# Side-chain changes in a nanobody against MazF

A leucine on one strand of the target offers a binder two things at once: a hydrocarbon side chain to lean on and a backbone open to hydrogen bonding. The target is the growth inhibitor MazF from Euryarchaeota, possibly just one domain of it, and the binder is a nanobody. Every structure and every effect on binding here is computed, not measured.

Target sequence: MRRSRGDIWFVDLADARGHEQSGLRPAVVLAVSHGGMTIVVPLTTTPAAFSFPHTHGIERSSQNGLSSNSAALVFQIVALSQDRFVRKIGRCSVEDMEAIRVLLKDLLLLE

Starting nanobody: QVQLVESGGGLVQPGRSLRLSCAASGYTVSYGVSAWYRQAPGKQRELVASIFTDGGTFYADSVKGRFTISRDNGKNTVYLQMNSLKPEDTAVYYCNVGGGDYWGQGTQVTVSS

The two are predicted to dock like this:
Amino acid sequence: MRRSRGDIWFVDLADARGHEQSGLRPAVVLAVSHGGMTIVVPLTTTPAAFSFPHTHGIERSSQNGLSSNSAALVFQIVALSQDRFVRKIGRCSVEDMEAIRVLLKDLLLLE
Amino acid sequence: QVQLVESGGGLVQPGRSLRLSCAASGYTVSYGVSAWYRQAPGKQRELVASIFTDGGTFYADSVKGRFTISRDNGKNTVYLQMNSLKPEDTAVYYCNVGGGDYWGQGTQVTVSS
Repeated sequence: MRRSRGDIWFVDLADARGHEQSGLRPAVVLAVSHGGMTIVVPLTTTPAAFSFPHTHGIERSSQNGLSSNSAALVFQIVALSQDRFVRKIGRCSVEDMEAIRVLLKDLLLLE
Repeated sequence: QVQLVESGGGLVQPGRSLRLSCAASGYTVSYGVSAWYRQAPGKQRELVASIFTDGGTFYADSVKGRFTISRDNGKNTVYLQMNSLKPEDTAVYYCNVGGGDYWGQGTQVTVSS
């Protein structure tokens, strides 16, 4: 299963703790490393999440494969092993990827 | 308010079958991905099976050929048919729906002679 930046996959986040996103949920792929690790931002449909700092709303579309409008929780960026990737459902738009990039720059204090 | 109620767990002998149910209210299960997870004592919770909106399914290698996930949209219920049960299937089984957003309380399955 090939993963690329911009893909949206359902990923297995079974071992989440505290307020971490858990369960079988969609996530946006940001980077794929040579070691088989893939950096993602998890998505949620929880209404409160749309109001949190460092979140970005993504409208469902045929291209991204989301069944509901979702919030990308940029502050919950995580690296996952390839065995956690269950099914690709689509691709994030250029516009939504740029919004996520801007929020990640702000969160990590990058210039 | 989304509520999920799992049922159908119990104590059974190896080789027997159980059918788990996850009845949902406040959320229509056909609108999103549904999954069954399980957690044995001292182990991490693991994905067992999932059913996608288009009806496609995924199974962990450890249960392929023995377990079947299904959905009854009229009853707004997700099922896990578990055949040829083994002691290593002993766990609390959890329903996870709404693209990960909602979890049930869990139902205990114990397979022992």

Positions run sequentially along each chain, without antibody-specific numbering. The leucine is target L24, and the nanobody meets it with its CDR1, CDR3 and framework. Other strand residues at the site include F10, D12, R25, P26, T44, V86 and R87, while S22, G23, T45, T46 and S67 lie in loops. Each trial makes one change to the best design so far and is compared with that design.

## Trial 1: D101->S

Binder D101, in CDR3, forms a salt bridge with target R25 and hydrogen bonds to T44 and T45, including the T45 backbone. In silico, D101->S should sharply lower affinity for the target.

Serine keeps only a hydrogen bond to T45. Its short, neutral side chain probably cannot replace a carboxylate that serves the arginine and the threonines together. The starting design stays.

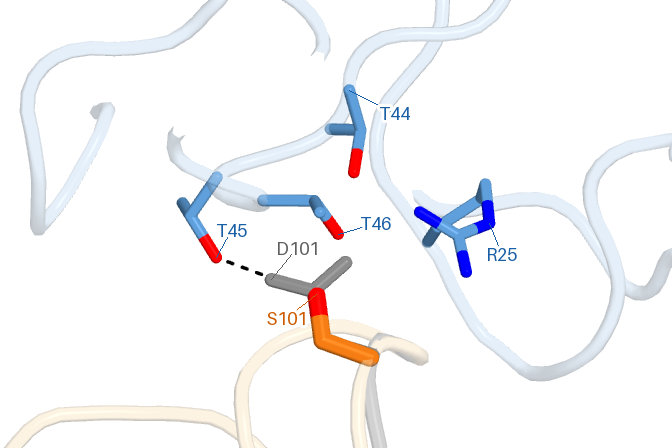
D101->S beside target R25, T44, T45 and T46, with the old side chain in gray, the new one in orange and target residues in blue. The close-ups each come from a single predicted structure, whose polar contacts are dashed; the description keeps to bonds found in a majority of the models.

## Trial 2: F52->L

Binder F52, in CDR2, rests against target F10, V86 and R87. If you make F52->L, predicted binding drops steeply.

The variant has no reliably modelled position on the target, so its contacts are unknown. Leucine is still hydrophobic, but may lack the broad, flat face needed to span this patch. F52 is retained.

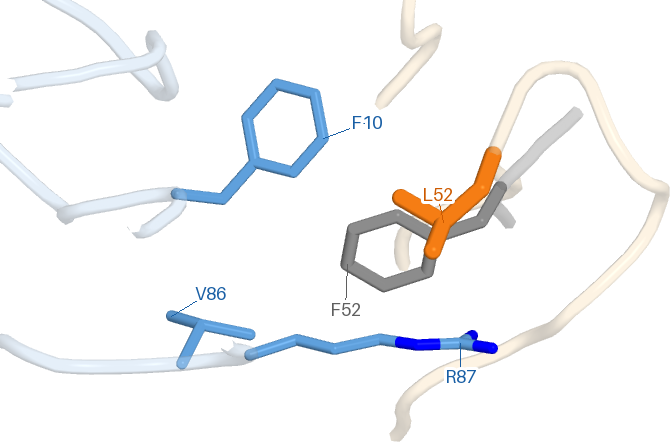
F52->L near target F10, V86 and R87.

## Trial 3: G32->H

Binder G32, in CDR1, only grazes target S67. When G32->H is applied, predicted binding is about the same.

Histidine forms a hydrogen bond to S67. A new bond to a loop serine may simply replace one that water already supplies, leaving little net gain. The change is not carried forward.

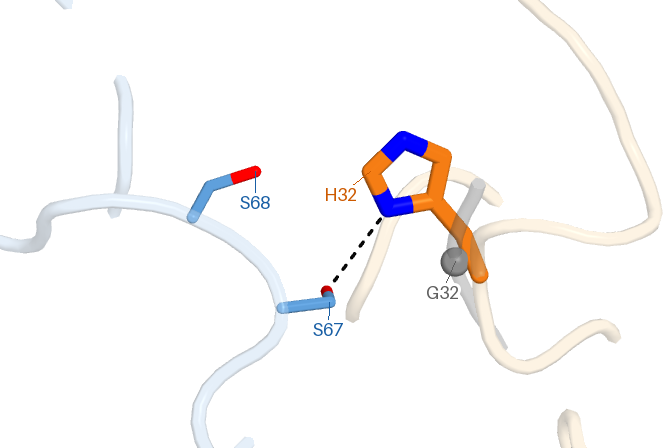
G32->H beside target S67 and S68.

## Trial 4: G100->I

Binder G100, in CDR3, hydrogen bonds through its backbone to the backbone of target L24 and to R25. Here is the prediction for G100->I: binding is far down.

Isoleucine loses those bonds and merely brushes R25. Elsewhere, binder Y31 loses its backbone bond to target S67, binder A35 leaves target L24, and binder Y37 leaves target G23. A branched side chain likely keeps CDR3 from lying close to the strand, disturbing the wider fit. G100 stays.

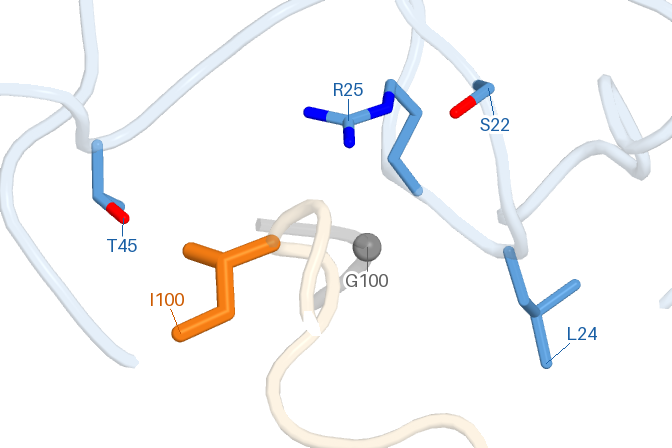
G100->I among target S22, L24, R25 and T45.

## Trial 5: V33->I

Binder V33, in CDR1, sits against target F10 and L24. In silico, V33->I should greatly weaken affinity for the target.

Isoleucine touches the same residues. The backbone of binder G99 gains a hydrogen bond to target R25, while that of binder Y31 loses its bond to target S67. This exchange does not clearly explain so large a drop, though the extra carbon may crowd the interface. The change is dropped.

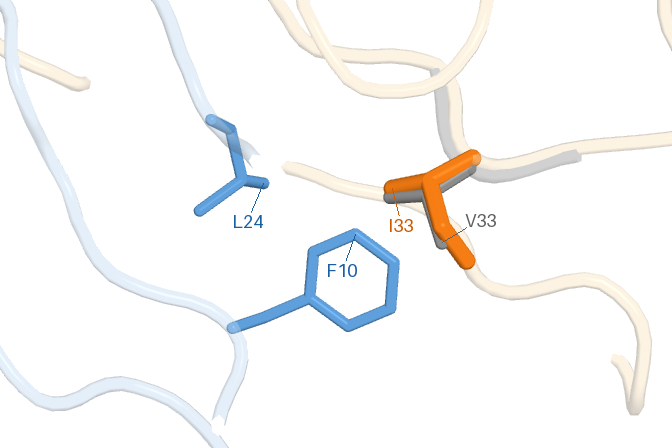
V33->I against target F10 and L24.

## Trial 6: V33->L

Leucine moves the branch point one carbon farther out than in binder V33, which contacts target F10 and L24. If you make V33->L, modelled binding falls a long way.

Leucine also meets F10 and L24, and binder F52 loses touch with target V86. Again the contacts say little about the size of the loss. Since both isomers fare badly, added volume is a likelier cause than branching. The starting design remains the best so far.

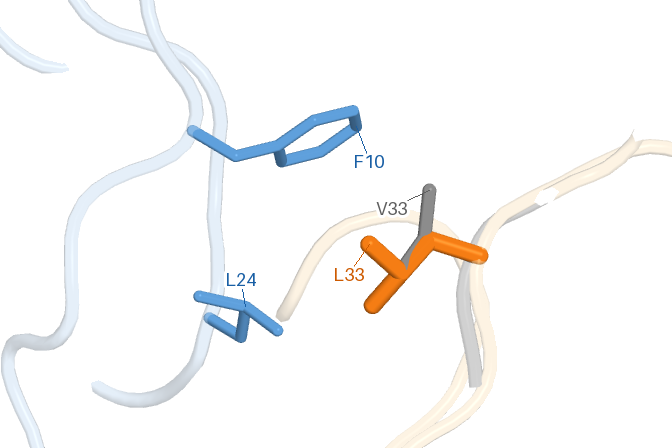
V33->L against target F10 and L24.

## Trial 7: V33->A

This change trims binder V33, still lying against target F10 and L24, to a single methyl group. When V33->A is applied, binding is predicted to strengthen.

Alanine keeps the contact with F10 and gives up L24. Binder F52 now reaches target L24 and leaves V86. The smaller residue plausibly lets the aromatic ring settle against the leucine, consistent with crowding by the larger ones. The A33 variant becomes the best design so far.

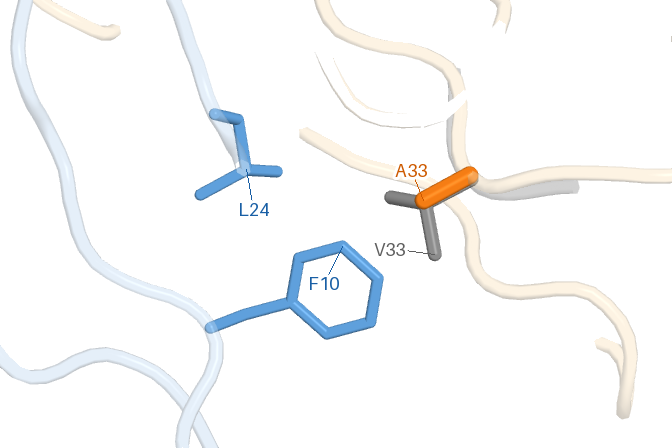
V33->A against target F10 and L24.

## Trial 8: A33->W

Binder A33 touches only target F10, and tryptophan puts a large aromatic ring system in its place. Here is the prediction for A33->W: binding is down by a wide margin.

Tryptophan contacts target F10, L24, R25 and P26 and hydrogen bonds to the L24 backbone. The binder also gains bonds from its G99 backbone to target R25 and from D101 to target T46. However, binder D101 loses the target's T45 backbone, and binder W103 leaves target S22. The bulk probably forces a poorer fit that the added contacts cannot repay. A33 stays.

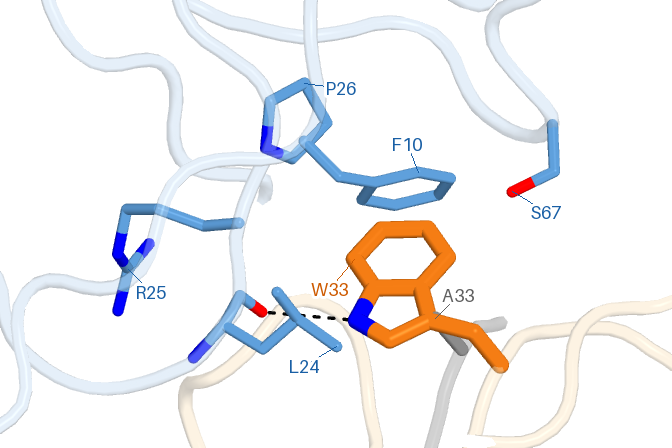
A33->W among target F10, L24, R25, P26 and S67.

## Trial 9: F52->A

In the best design so far, binder F52 lies against target F10, L24 and R87. In silico, F52->A should cut affinity severely.

As with leucine, the complex cannot be modelled with confidence. Both replacements remove the ring, suggesting that it helps seat the nanobody by covering hydrophobic surface and lying alongside the arginine. F52 is kept.

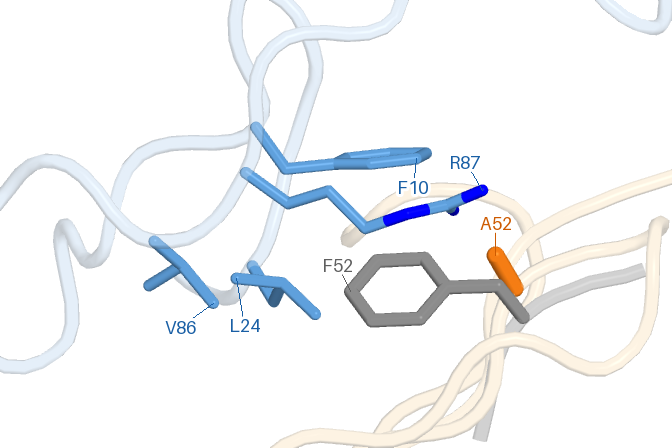
F52->A near target F10, L24, V86 and R87.

## Trial 10: D101->S

The serine change is repeated with A33 in place, where binder D101 still pairs with target R25 and bonds to T44 and T45. If you make D101->S in this binder, predicted binding goes down.

Once more, only a hydrogen bond to T45 remains. The loss is clear, though less severe than in trial 1, and the contacts do not explain the difference. The carboxylate appears useful in both settings, and D101 stays.

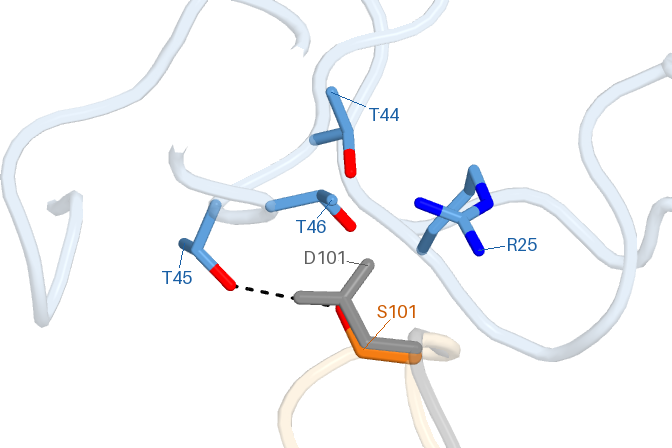
D101->S beside target R25, T44, T45 and T46.

## Trial 11: G100->S

Serine adds a small polar side chain to binder G100, whose backbone bonds to target L24 and R25. When G100->S is applied, the modelled interaction weakens.

Serine keeps the backbone bond to R25 but loses L24, and binder G99 takes up backbone pairing with target L24 and T45. Binder D101 loses its bonds to target T44 and the T45 backbone, while binder F52 trades target L24 for V86. Even a small side chain seems to rearrange CDR3 at its neighbour's expense. The change is set aside.

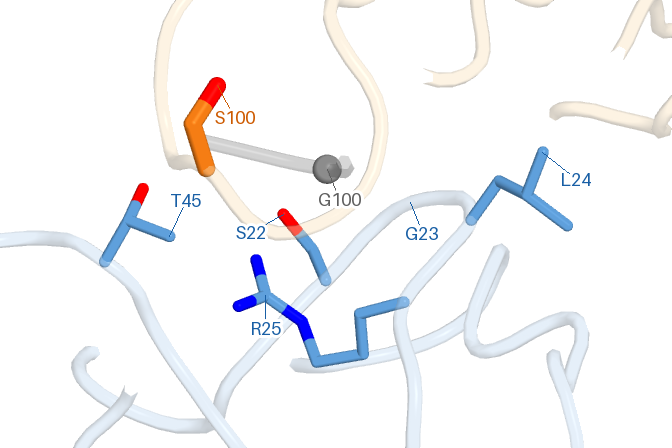
G100->S among target S22, G23, L24, R25 and T45.

## Trial 12: S50->R

Binder S50, in CDR2, makes only glancing contact with target L24 and V86. Here is the prediction for S50->R: binding is sharply down.

No trustworthy arrangement of the complex emerges. A long, charged side chain may be hard to accommodate beside these hydrophobic residues, although size and charge cannot be separated here. S50 remains.

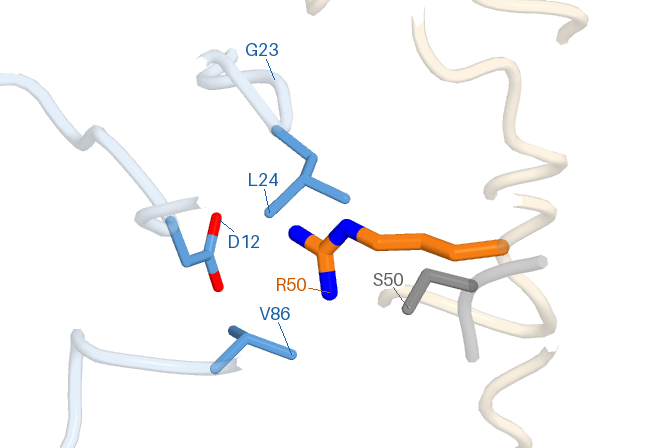
S50->R near target D12, G23, L24 and V86.

## Trial 13: G100->N

This trial places an amide side chain at binder G100, where the backbone bonds to target L24 and R25. In silico, G100->N should lower affinity substantially.

Asparagine holds the backbone bond to R25 and adds a hydrogen bond to target T45, but the L24 pairing is gone. Binder D101 loses its bonds to T45, and binder F52 leaves target L24. The amide may displace the aspartate from the threonine while its bulk disturbs the strand contact. Glycine is retained.

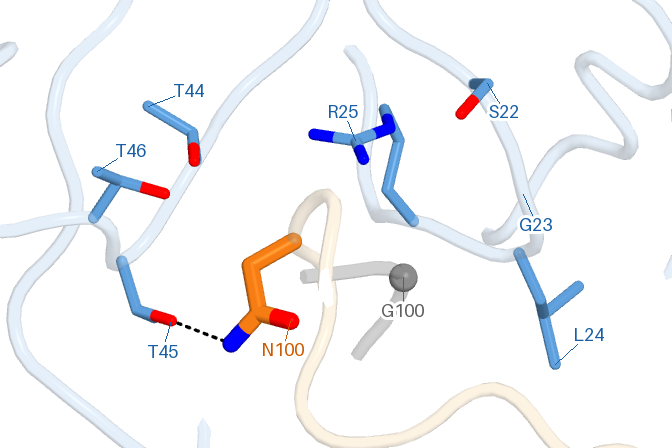
G100->N with target L24, R25, T44, T45 and their neighbours.

## Trial 14: G99->N

Binder G99, in CDR3, lies just within reach of target F10, L24, R25 and P26. If you make G99->N, predicted binding goes up.

Asparagine nestles against F10 and P26 and hydrogen bonds to target S67, while binder G100 keeps its backbone bonds. This position apparently has unused room, which a modest polar side chain can fill while finding a partner for its amide. The design with A33 and N99 becomes the best so far.

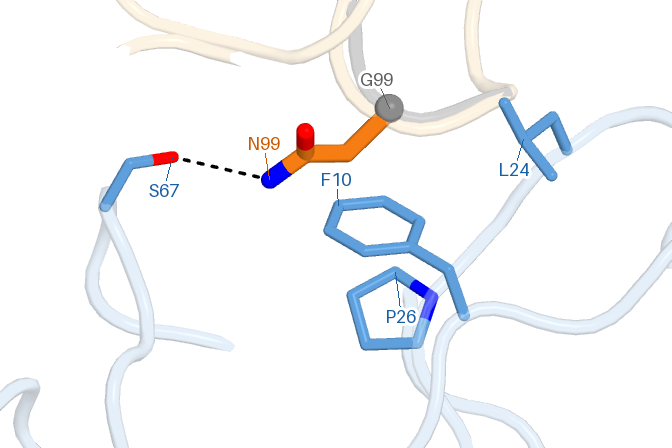
G99->N among target F10, L24, P26 and S67.

## Trial 15: D101->W

Binder D101 holds its salt bridge to target R25 and its bonds to T44 and T45, and now also rests against T45. When D101->W is applied, binding is expected to weaken greatly.

Tryptophan only leans on target T46, and the salt bridge and hydrogen bonds vanish. Together with the serine results, this suggests that the site needs a compact negative charge, for which ring surface is no substitute. D101 is kept.

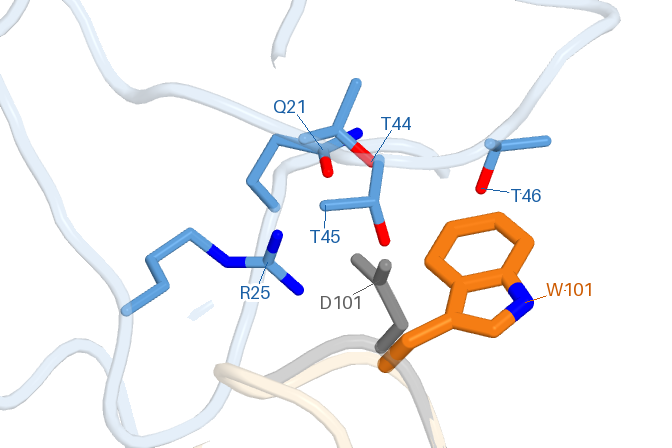
D101->W near target Q21, R25, T44, T45 and T46.

## Trial 16: Y31->W

Binder Y31, in CDR1, hydrogen bonds to target S67 through its backbone. Here is the prediction for Y31->W: binding is essentially flat.

Tryptophan preserves that bond and adds no contact. Because the interaction uses the main chain, the choice between these rings probably matters little. Y31 stays.

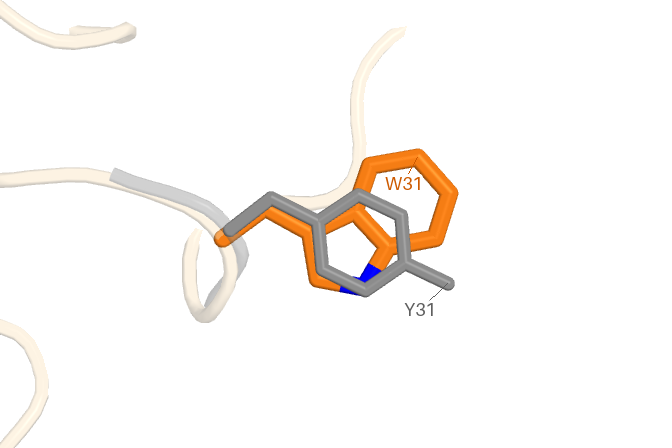
Y31->W, with no target residue close enough to be drawn.

## Trial 17: G100->L

Binder G100, now next to N99, still bonds through its backbone to target L24 and R25. In silico, G100->L should reduce affinity heavily.

Leucine loses both partners and lies against target T45. Binder N99 abandons target F10 and S67, its backbone bonding to T44 and T45 instead, and binder D101 loses target T44. CDR3 seems to shift to make room. Every replacement tried at position 100 breaks that residue's pairing with L24, a likely common cause of the losses. The change is not kept.

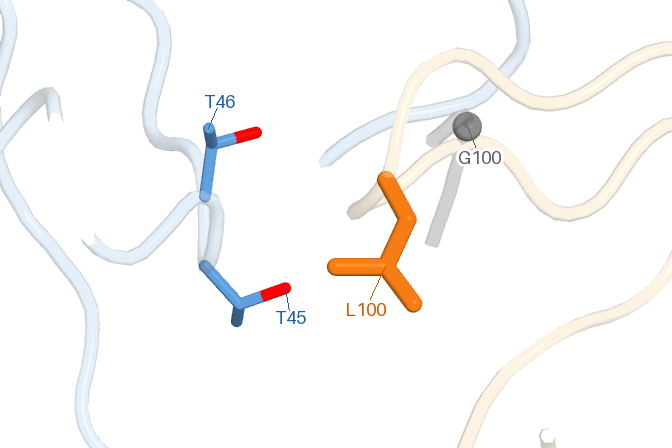
G100->L near target T45 and T46, with the old binder laid onto the new pose.

## The final design

The best design overall comes from trial 14 and carries V33->A and G99->N. It is predicted to bind far better than the starting nanobody, with a confidently modelled interface.

Final nanobody: QVQLVESGGGLVQPGRSLRLSCAASGYTVSYGASAWYRQAPGKQRELVASIFTDGGTFYADSVKGRFTISRDNGKNTVYLQMNSLKPEDTAVYYCNVGNGDYWGQGTQVTVSS

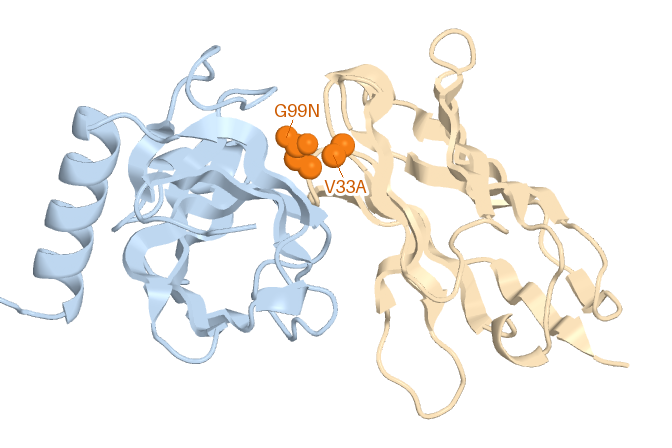
The whole final complex, with the target in pale blue, the binder in pale orange and the side chains that differ from the start as orange spheres.

## What this target wants from a binder

The predictions favor a close approach to target L24 and R25. Glycine at binder position 100 allows backbone pairing with this strand, and aspartate at 101 matches the arginine while bonding to target T44 and T45.

Over target F10, they favor an aromatic ring at binder 52, which also reaches target L24 and R87, with a small alanine at binder 33. At binder 99, asparagine fills space by target F10 and P26 and bonds to S67. The changes tried at binder 31 and 32 make little predicted difference.

Binder Y37 bonds to target D12 and the L24 backbone, binder N96 to that same backbone, and binder W103 to target S22, while binder D54 pairs with target R87. These positions are never varied, so their individual importance is untested.

The predictions argue against bulk at binder 33, a side chain at 100, arginine at 50, and removal of the ring at 52 or the charge at 101. Added contacts appear to help only when they leave the existing fit intact.